Engineer: Here are the two sequences, each numbered straight along its own chain rather than by an antibody scheme.

Target, a ribosomal protein eL8/eL30/eS12/Gadd45 domain-containing protein from a Syntrophomonadaceae bacterium: MGNHTAEKWRALLGFGFRSGKVITGTEATRSLLKKGQARLVWLAENASPRTQREFTQVCEENGVDWIVFSKKEILGLCTGQSPRAVLAIIDHQLARAILRVIRPDMPGK

Starting binder, a nanobody: QVQLQESGGGLVQPGGSLRLSCAASGTAFSSSSAGWYRQAPGKERELVASINIDGKPTYAESVEGRFTISRDNVKNTLYLQMNSLKPEDTAMYYCRDSKTGSWGQGTQVTVSS

Computed backbone of the complex, before any changes:
């Protein structure tokens, strides 16, 4: 409910992409998860059920946090790309910053 | 240390329902994702359902529409409502906390006529 009033996540995502801390795409994210390099996986709300099931399973198996937030079209716009169903955040501090902005009441551990 | 205790398994007929519970002590489920897994004899353990920190669920294709995962952060308990049970759902069911990687001891679900 607060995602439209808190445009900070869009800025964080765009900056993260330009600085190499956000990687987009299913193949790239899959590779990062295998290497233990993903800190947060971001799934679009309108990603296919198959895509959501695959990435949720891999994230759970590897202890990687995952969120479902916004639409692939918006995620694409934030990174200057076509629609993106899946993103990986590879920087721990950026992942925490995104989570705080999207869910400000979330426990900070 | 987190300790997980599953309950609610049992013997049911095909088409029946069961509700599994997983009580956690030592730490809360609220700061991590959590999931239910199952393992049938001679098979690998598989993820059945998961729920992220925002409460968004995801399900294995084989259980979609029949199972519902939920979490009560006040009671620190994870649930799996299992409806329209089939013989192929027979397995030992385990809960897991993703942050700690901890597993419960399991609860047996047997679906047989």

Where do they meet?

Analyst: Mostly on a target helix carrying Gln52, Arg53, Thr56, Gln57 and Glu60, the neighboring strand Trp66 to Val68, and a loop with Arg103. The binder brings all three CDRs. Its Asn52 hydrogen-bonds to the backbone of target Trp66, its Asp54 forms a salt bridge with target Arg103, and its Ser33, Arg96 and Ser98 hydrogen-bond at target Glu60. Structures and binding outcomes alike are computed, not measured, and may be mistaken.

Engineer: The first variant changes binder Ala34 to Asn and Asn52 to Leu. Ala34 only grazes target Glu60; Asn52 bonds to the backbone of Trp66 and rests on its side chain. How does it compare with the template in binding?

Analyst: It is predicted to bind far worse, so the template stays. The variant has no reliable modelled pose, so its new contacts can't be read. A likely factor is that Leu, being nonpolar, cannot replace Asn52's hydrogen bond.

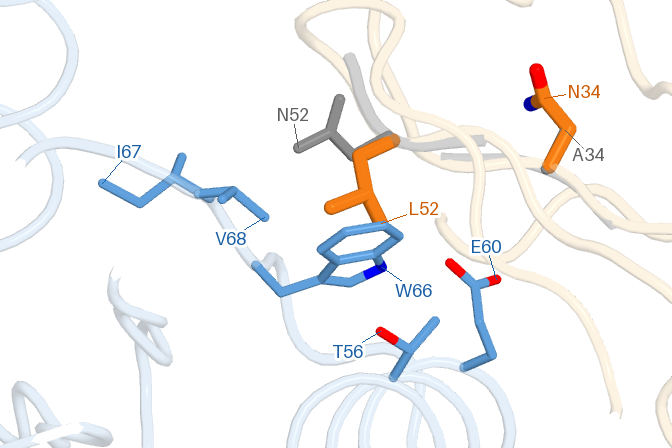
Binder Ala34 to Asn and Asn52 to Leu, old side chains gray and new ones orange, near target Thr56, Glu60, Trp66, Ile67 and Val68 in blue, with the variant laid onto the earlier pose. Here and below, any dashes link polar atoms that lie close in one sampled model; some don't hold up in repeat predictions, and the text doesn't count them.

Engineer: Next, three binder substitutions: Ile51 to Leu, Asp54 to Ala and Ser98 to His. Ile51 has slight contact with target Trp66, Asp54 holds the Arg103 salt bridge, and Ser98 hydrogen-bonds to Glu60. What happens to the strength of the complex?

Analyst: The prediction is a large weakening, and the template is kept. Again the model gives no dependable contacts. Ala carries no charge, so losing the partner for target Arg103 probably contributes, though the three changes are not separated.

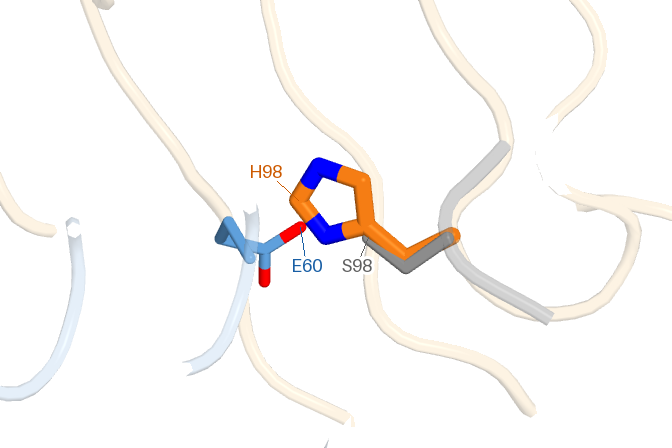
Binder Ser98 to His beside target Glu60, with the variant laid onto the earlier pose.

Engineer: Now binder Thr58 to Ile with Ser98 to Tyr. Thr58 packs against target Arg53 and Thr56; Ser98 bonds to Glu60. Does this variant bind more tightly or more loosely than the template?

Analyst: Much more loosely, by prediction, and the template is unchanged. Its pose is too uncertain to list contacts. Tyr is far bulkier than Ser, so crowding near target Glu60 is one plausible reason.

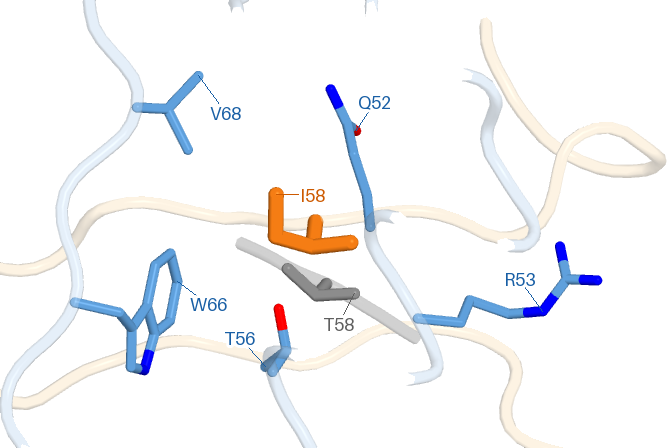
Binder Thr58 to Ile near target Gln52, Arg53, Thr56, Trp66 and Val68.

Engineer: Is the pair Ile51 to Val and Arg96 to Ser a gain-of-affinity change? Binder Ile51 lightly touches target Trp66, while the Arg96 side chain hydrogen-bonds to the backbone of Glu60.

Analyst: No, predicted affinity falls, and the template stands. The new contacts are unresolved. Ser is much shorter than Arg, so it may not reach target Glu60's backbone.

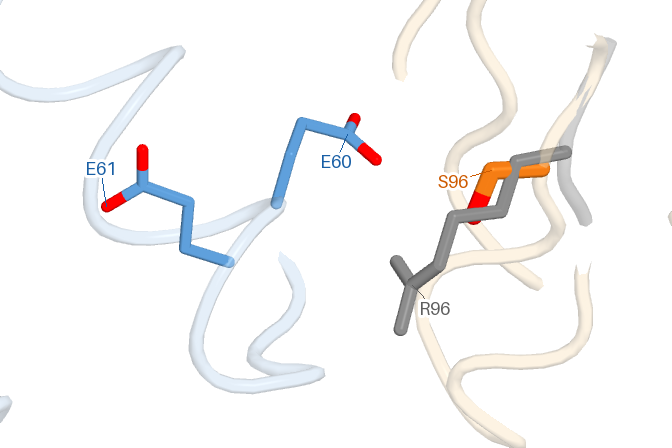
Binder Arg96 to Ser near target Glu60 and Glu61.

Engineer: What about binder Ser31 to Gly, Asp54 to Asn and Tyr59 to Arg? Ser31 and Tyr59 have only slight contacts, with target Lys109 and Arg53 respectively; Asp54 pairs with Arg103. Is this a stronger binder?

Analyst: It is a weaker one, according to the prediction, and isn't carried forward. No trustworthy pose shows what replaces the old contacts. Asn is close to Asp in size but uncharged, which points to the lost salt bridge as a likely part of the cost.

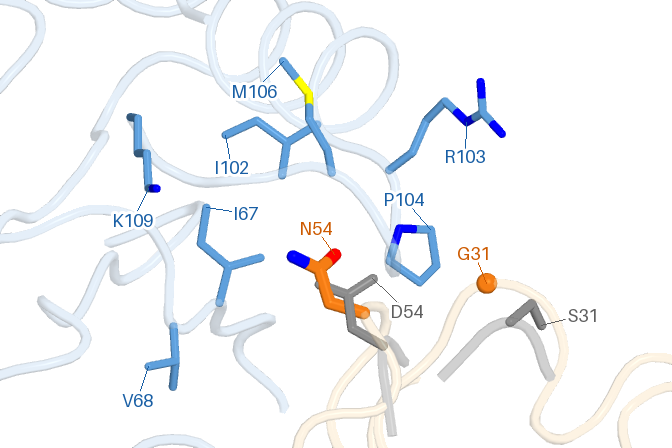
Binder Ser31 to Gly and Asp54 to Asn near target Ile67, Val68, Ile102, Arg103, Pro104, Met106 and Lys109.

Engineer: Take binder Ser31 to Asp, Ser50 to Asn and Arg96 to Ile. Ser31 grazes target Lys109, Ser50 sits against Glu60, and Arg96 bonds to Glu60's backbone. How does this one compare with the template?

Analyst: Its predicted binding is far worse, and the template remains. The new arrangement isn't confidently modelled. Ile's nonpolar side chain cannot make Arg96's hydrogen bond, which may explain part of the loss.

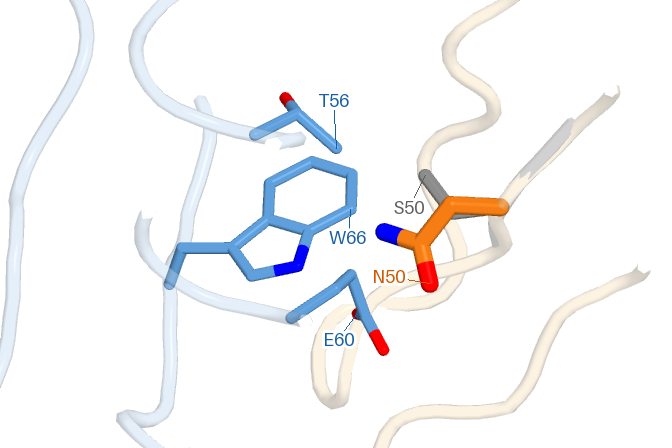
Binder Ser50 to Asn near target Thr56, Glu60 and Trp66, with the variant laid onto the earlier pose.

Engineer: What do binder Thr58 to Val and Lys99 to His do to the complex? Thr58 packs on target Arg53 and Thr56; Lys99 has no steady contact.

Analyst: They weaken it, the prediction says, so the template holds. The contacts don't explain this: Val is about the size of Thr, Lys99 has no clear role, and the variant's own pose is unclear.

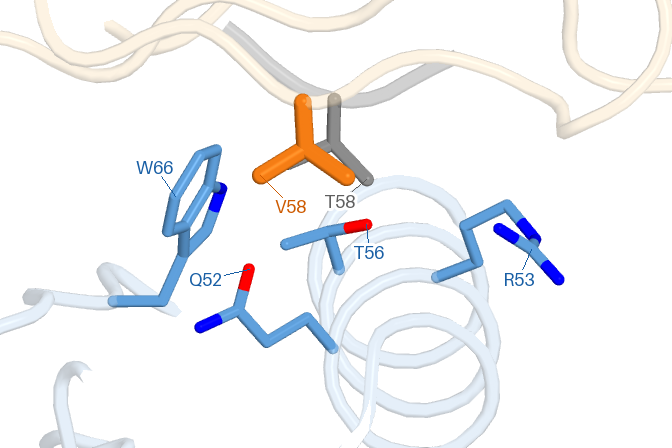
Binder Thr58 to Val near target Gln52, Arg53, Thr56 and Trp66.

Engineer: With binder Ile51 to Trp and Asn52 to Ile, does binding become tighter or looser? Ile51 brushes target Trp66, and Asn52 bonds to that residue's backbone.

Analyst: Far looser, as predicted, and the template doesn't change. No firm contacts emerge. As with Leu, nonpolar Ile at position 52 cannot supply the hydrogen bond, though the much larger Trp51 could also matter.

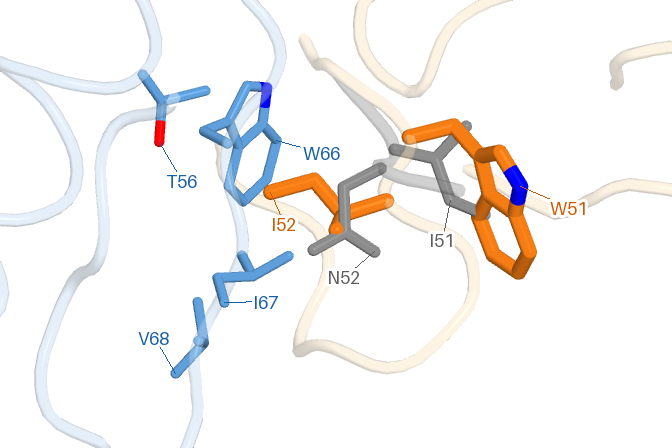
Binder Ile51 to Trp and Asn52 to Ile near target Thr56, Trp66, Ile67 and Val68, with the variant laid onto the earlier pose.

Engineer: Do binder Ser33 to His and Lys56 to Leu improve affinity? Ser33 hydrogen-bonds to target Glu60, and Lys56 lies against Val68.

Analyst: No, they reduce it greatly in the prediction, and the template is retained. The pose can't be relied on. His is larger than Ser and may fit poorly; the contacts offer no clear case against Leu56 beside Val68.

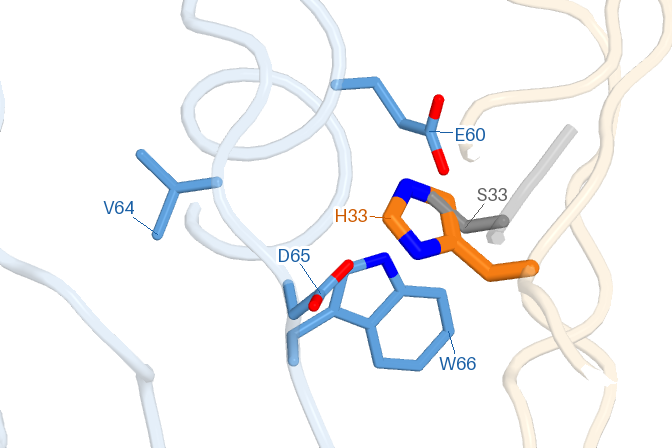
Binder Ser33 to His near target Glu60, Val64, Asp65 and Trp66.

Engineer: Position 56 again, now Lys56 to Tyr, with Thr58 to Ser. In the template, binder Lys56 rests on target Val68 and Thr58 on Arg53 and Thr56. Is the variant a stronger binder?

Analyst: Yes, far stronger by prediction, and it becomes the template. Tyr56 now packs on target Trp66 as well as Val68, while Ser58 keeps Thr56 but gives up Arg53. Ser98 now hydrogen-bonds to Glu60's backbone. Tyr's broad aromatic surface probably helps, but the pair was not split.

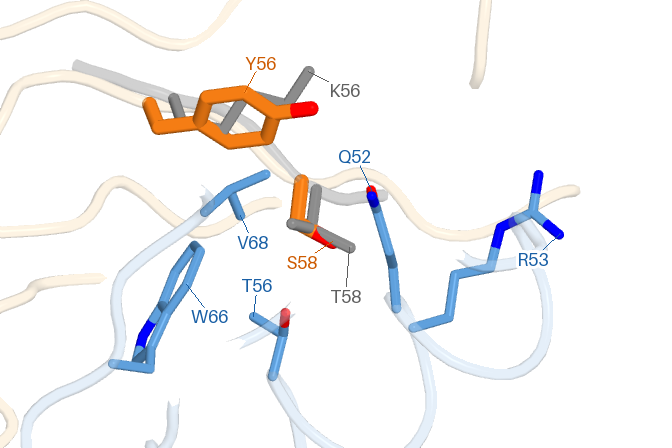
Binder Lys56 to Tyr and Thr58 to Ser near target Gln52, Arg53, Thr56, Trp66 and Val68.

Engineer: On that template, consider binder Ser98 to Ala and Gly101 to Lys. Ser98 bonds to target Glu60's backbone; Gly101 has no steady contact. How does binding compare?

Analyst: It is predicted to be better, and this variant is the new template. Ala98 packs on target Glu60 without the hydrogen bond, Lys101 packs on Asn62, and Tyr56 loses its contact with Trp66. Lys101 offers a long side chain where Gly had none, a possible source of the gain.

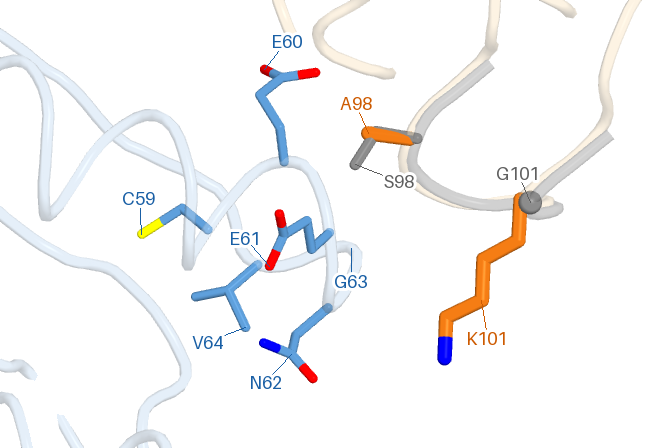
Binder Ser98 to Ala and Gly101 to Lys near target Cys59, Glu60, Glu61, Asn62, Gly63 and Val64.

Engineer: What do binder Asn52 to Arg and Ile53 to Val do to the strength of the complex? Asn52 still bonds to target Trp66's backbone, and Ile53 packs on Arg103 and Met106.

Analyst: They weaken it severely, in prediction, and the template stays put. Contacts can't be assigned with confidence. Arg can hydrogen-bond, but it is bigger and charged, so it may not fit where Asn does.

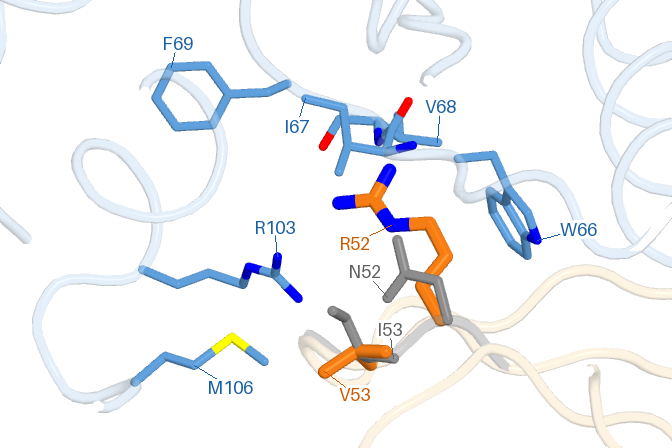
Binder Asn52 to Arg and Ile53 to Val near target Trp66, Ile67, Val68, Phe69, Arg103 and Met106, with the variant laid onto the earlier pose.

Engineer: Now binder Ala34 to Ser, Ile53 to Pro and Ser58 to Val. Ala34 grazes target Glu60, Ile53 packs on Arg103 and Met106, and Ser58 touches and hydrogen-bonds to Thr56. Tighter or looser?

Analyst: Tighter, the prediction says, and this is the new template. Val58 packs on target Arg53, Thr56 and Trp66. Pro53 keeps Arg103 but not Met106, and Ser34 still only grazes Glu60. Ser33 gains a hydrogen bond to Trp66, and Tyr56 one to Gln52. Val58's larger nonpolar surface may contribute, but the three are untested apart.

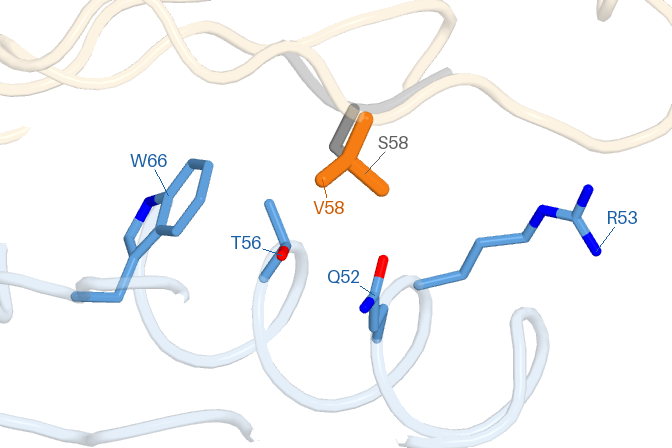
Binder Ser58 to Val near target Gln52, Arg53, Thr56 and Trp66.

Engineer: Is binder Ser50 to Glu with Asn52 to Ala a gain in affinity? Ser50 packs on target Glu60, and Asn52 bonds to the backbone of Trp66.

Analyst: No, predicted affinity drops sharply, and the template is kept. The binder settles in a different pose: Glu50 touches target Phe15 and forms a salt bridge with Arg18, while Ala52 has no steady contact. Negative Glu50 would likely be repelled by target Glu60 at the original site.

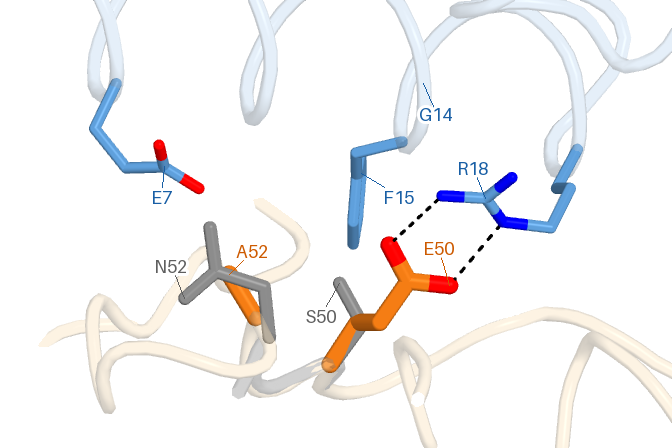
Binder Ser50 to Glu and Asn52 to Ala near target Glu7, Gly14, Phe15 and Arg18, with the old binder laid onto the new pose.

Engineer: Try binder Val58 to Ser, Lys99 to Tyr and Lys101 to Asn. Val58 packs on target Arg53, Thr56 and Trp66, Lys99 grazes Gly63, and Lys101 packs on Asn62. Is that stronger?

Analyst: No, it is a much weaker binder by prediction, so the template stands. Ser58 reaches only target Thr56, and Tyr99 and Asn101 hold nothing steadily. Ser33's bond to Trp66 and Ala98's contact with Glu60 also go. Smaller side chains at 58 and 101 plausibly cover less of the target.

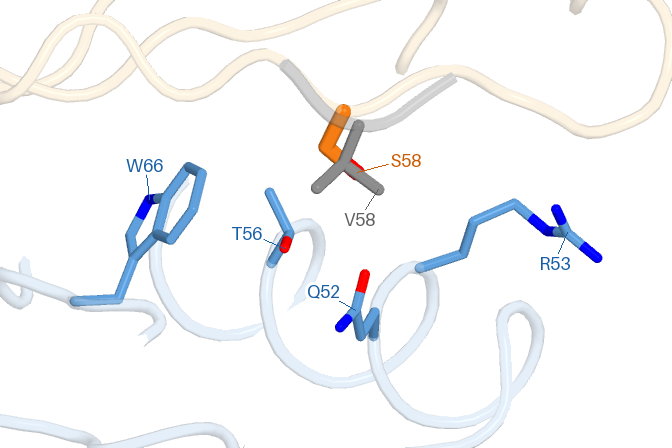
Binder Val58 to Ser near target Gln52, Arg53, Thr56 and Trp66.

Engineer: And binder Asp54 to Gln with Tyr56 to Ser? Asp54 holds the salt bridge to target Arg103; Tyr56 bonds to Gln52 and packs on Val68. How does it compare?

Analyst: The prediction is far worse binding, and the template is unchanged. Gln54 makes only slight contacts, among them target Trp66 and Ile67, and Ser56 keeps Val68 alone. Ser50 gains a bond to Glu60 and binder Glu61 a salt bridge with Arg53, but Pro53 loses Arg103. Uncharged Gln cannot restore the salt bridge, a probable part of the loss.

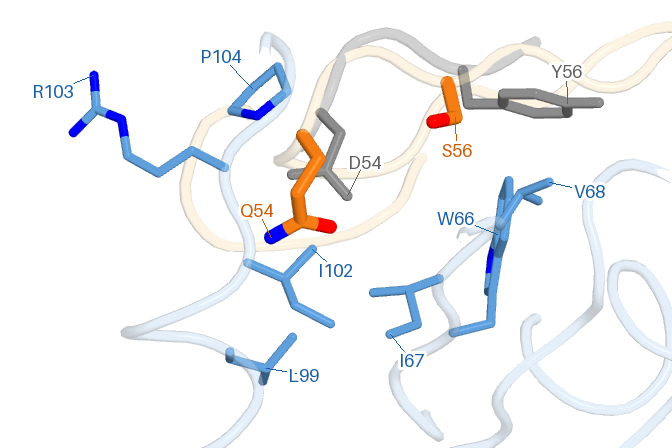
Binder Asp54 to Gln and Tyr56 to Ser near target Trp66, Ile67, Val68, Leu99, Ile102, Arg103 and Pro104.

Engineer: Which design comes out best overall?

Analyst: The variant with Ser34, Pro53 and Val58, which also carries Tyr56, Ala98 and Lys101 from earlier steps. It is predicted to bind far better than the starting design.

Best design: QVQLQESGGGLVQPGGSLRLSCAASGTAFSSSSSGWYRQAPGKERELVASINPDGYPVYAESVEGRFTISRDNVKNTLYLQMNSLKPEDTAMYYCRDAKTKSWGQGTQVTVSS

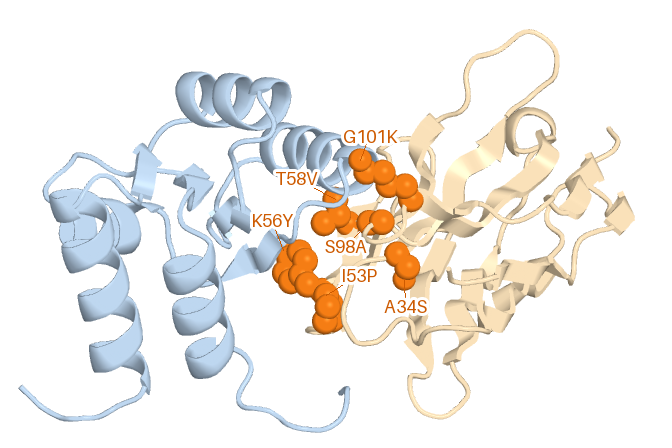
The whole final complex, target pale blue and binder pale orange, with the side chains that differ from the start as orange spheres.

Engineer: So what does this target want from a binder?

Analyst: The predictions favor a polar Asn at binder position 52, bonding to target Trp66's backbone; Leu, Ile, Arg and Ala all appear in losing variants. They favor a negative Asp54 facing target Arg103, since Ala, Asn and Gln fare no better. Arg96 looks worth keeping for Glu60's backbone, and a small, uncharged Ser50 beside Glu60 itself.

At 56, an aromatic Tyr suits target Gln52, Trp66 and Val68 better than Leu or Ser appears to. At 98, small Ser or Ala seems preferable to His or Tyr, and at 101 a long Lys can reach Asn62. Position 58 depends on its surroundings: Val sits in one losing variant and in the best design, and Ser in both a gain and a loss. Pro53 is compatible with the Arg103 contact, but its own effect is unknown.

What to avoid, then, is nonpolar residues at 52 or 96, loss of charge at 54, added negative charge at 50, and bulk at 98. Every one of these substitutions was tried alongside others, so each lesson is a lead to test singly, not a settled rule.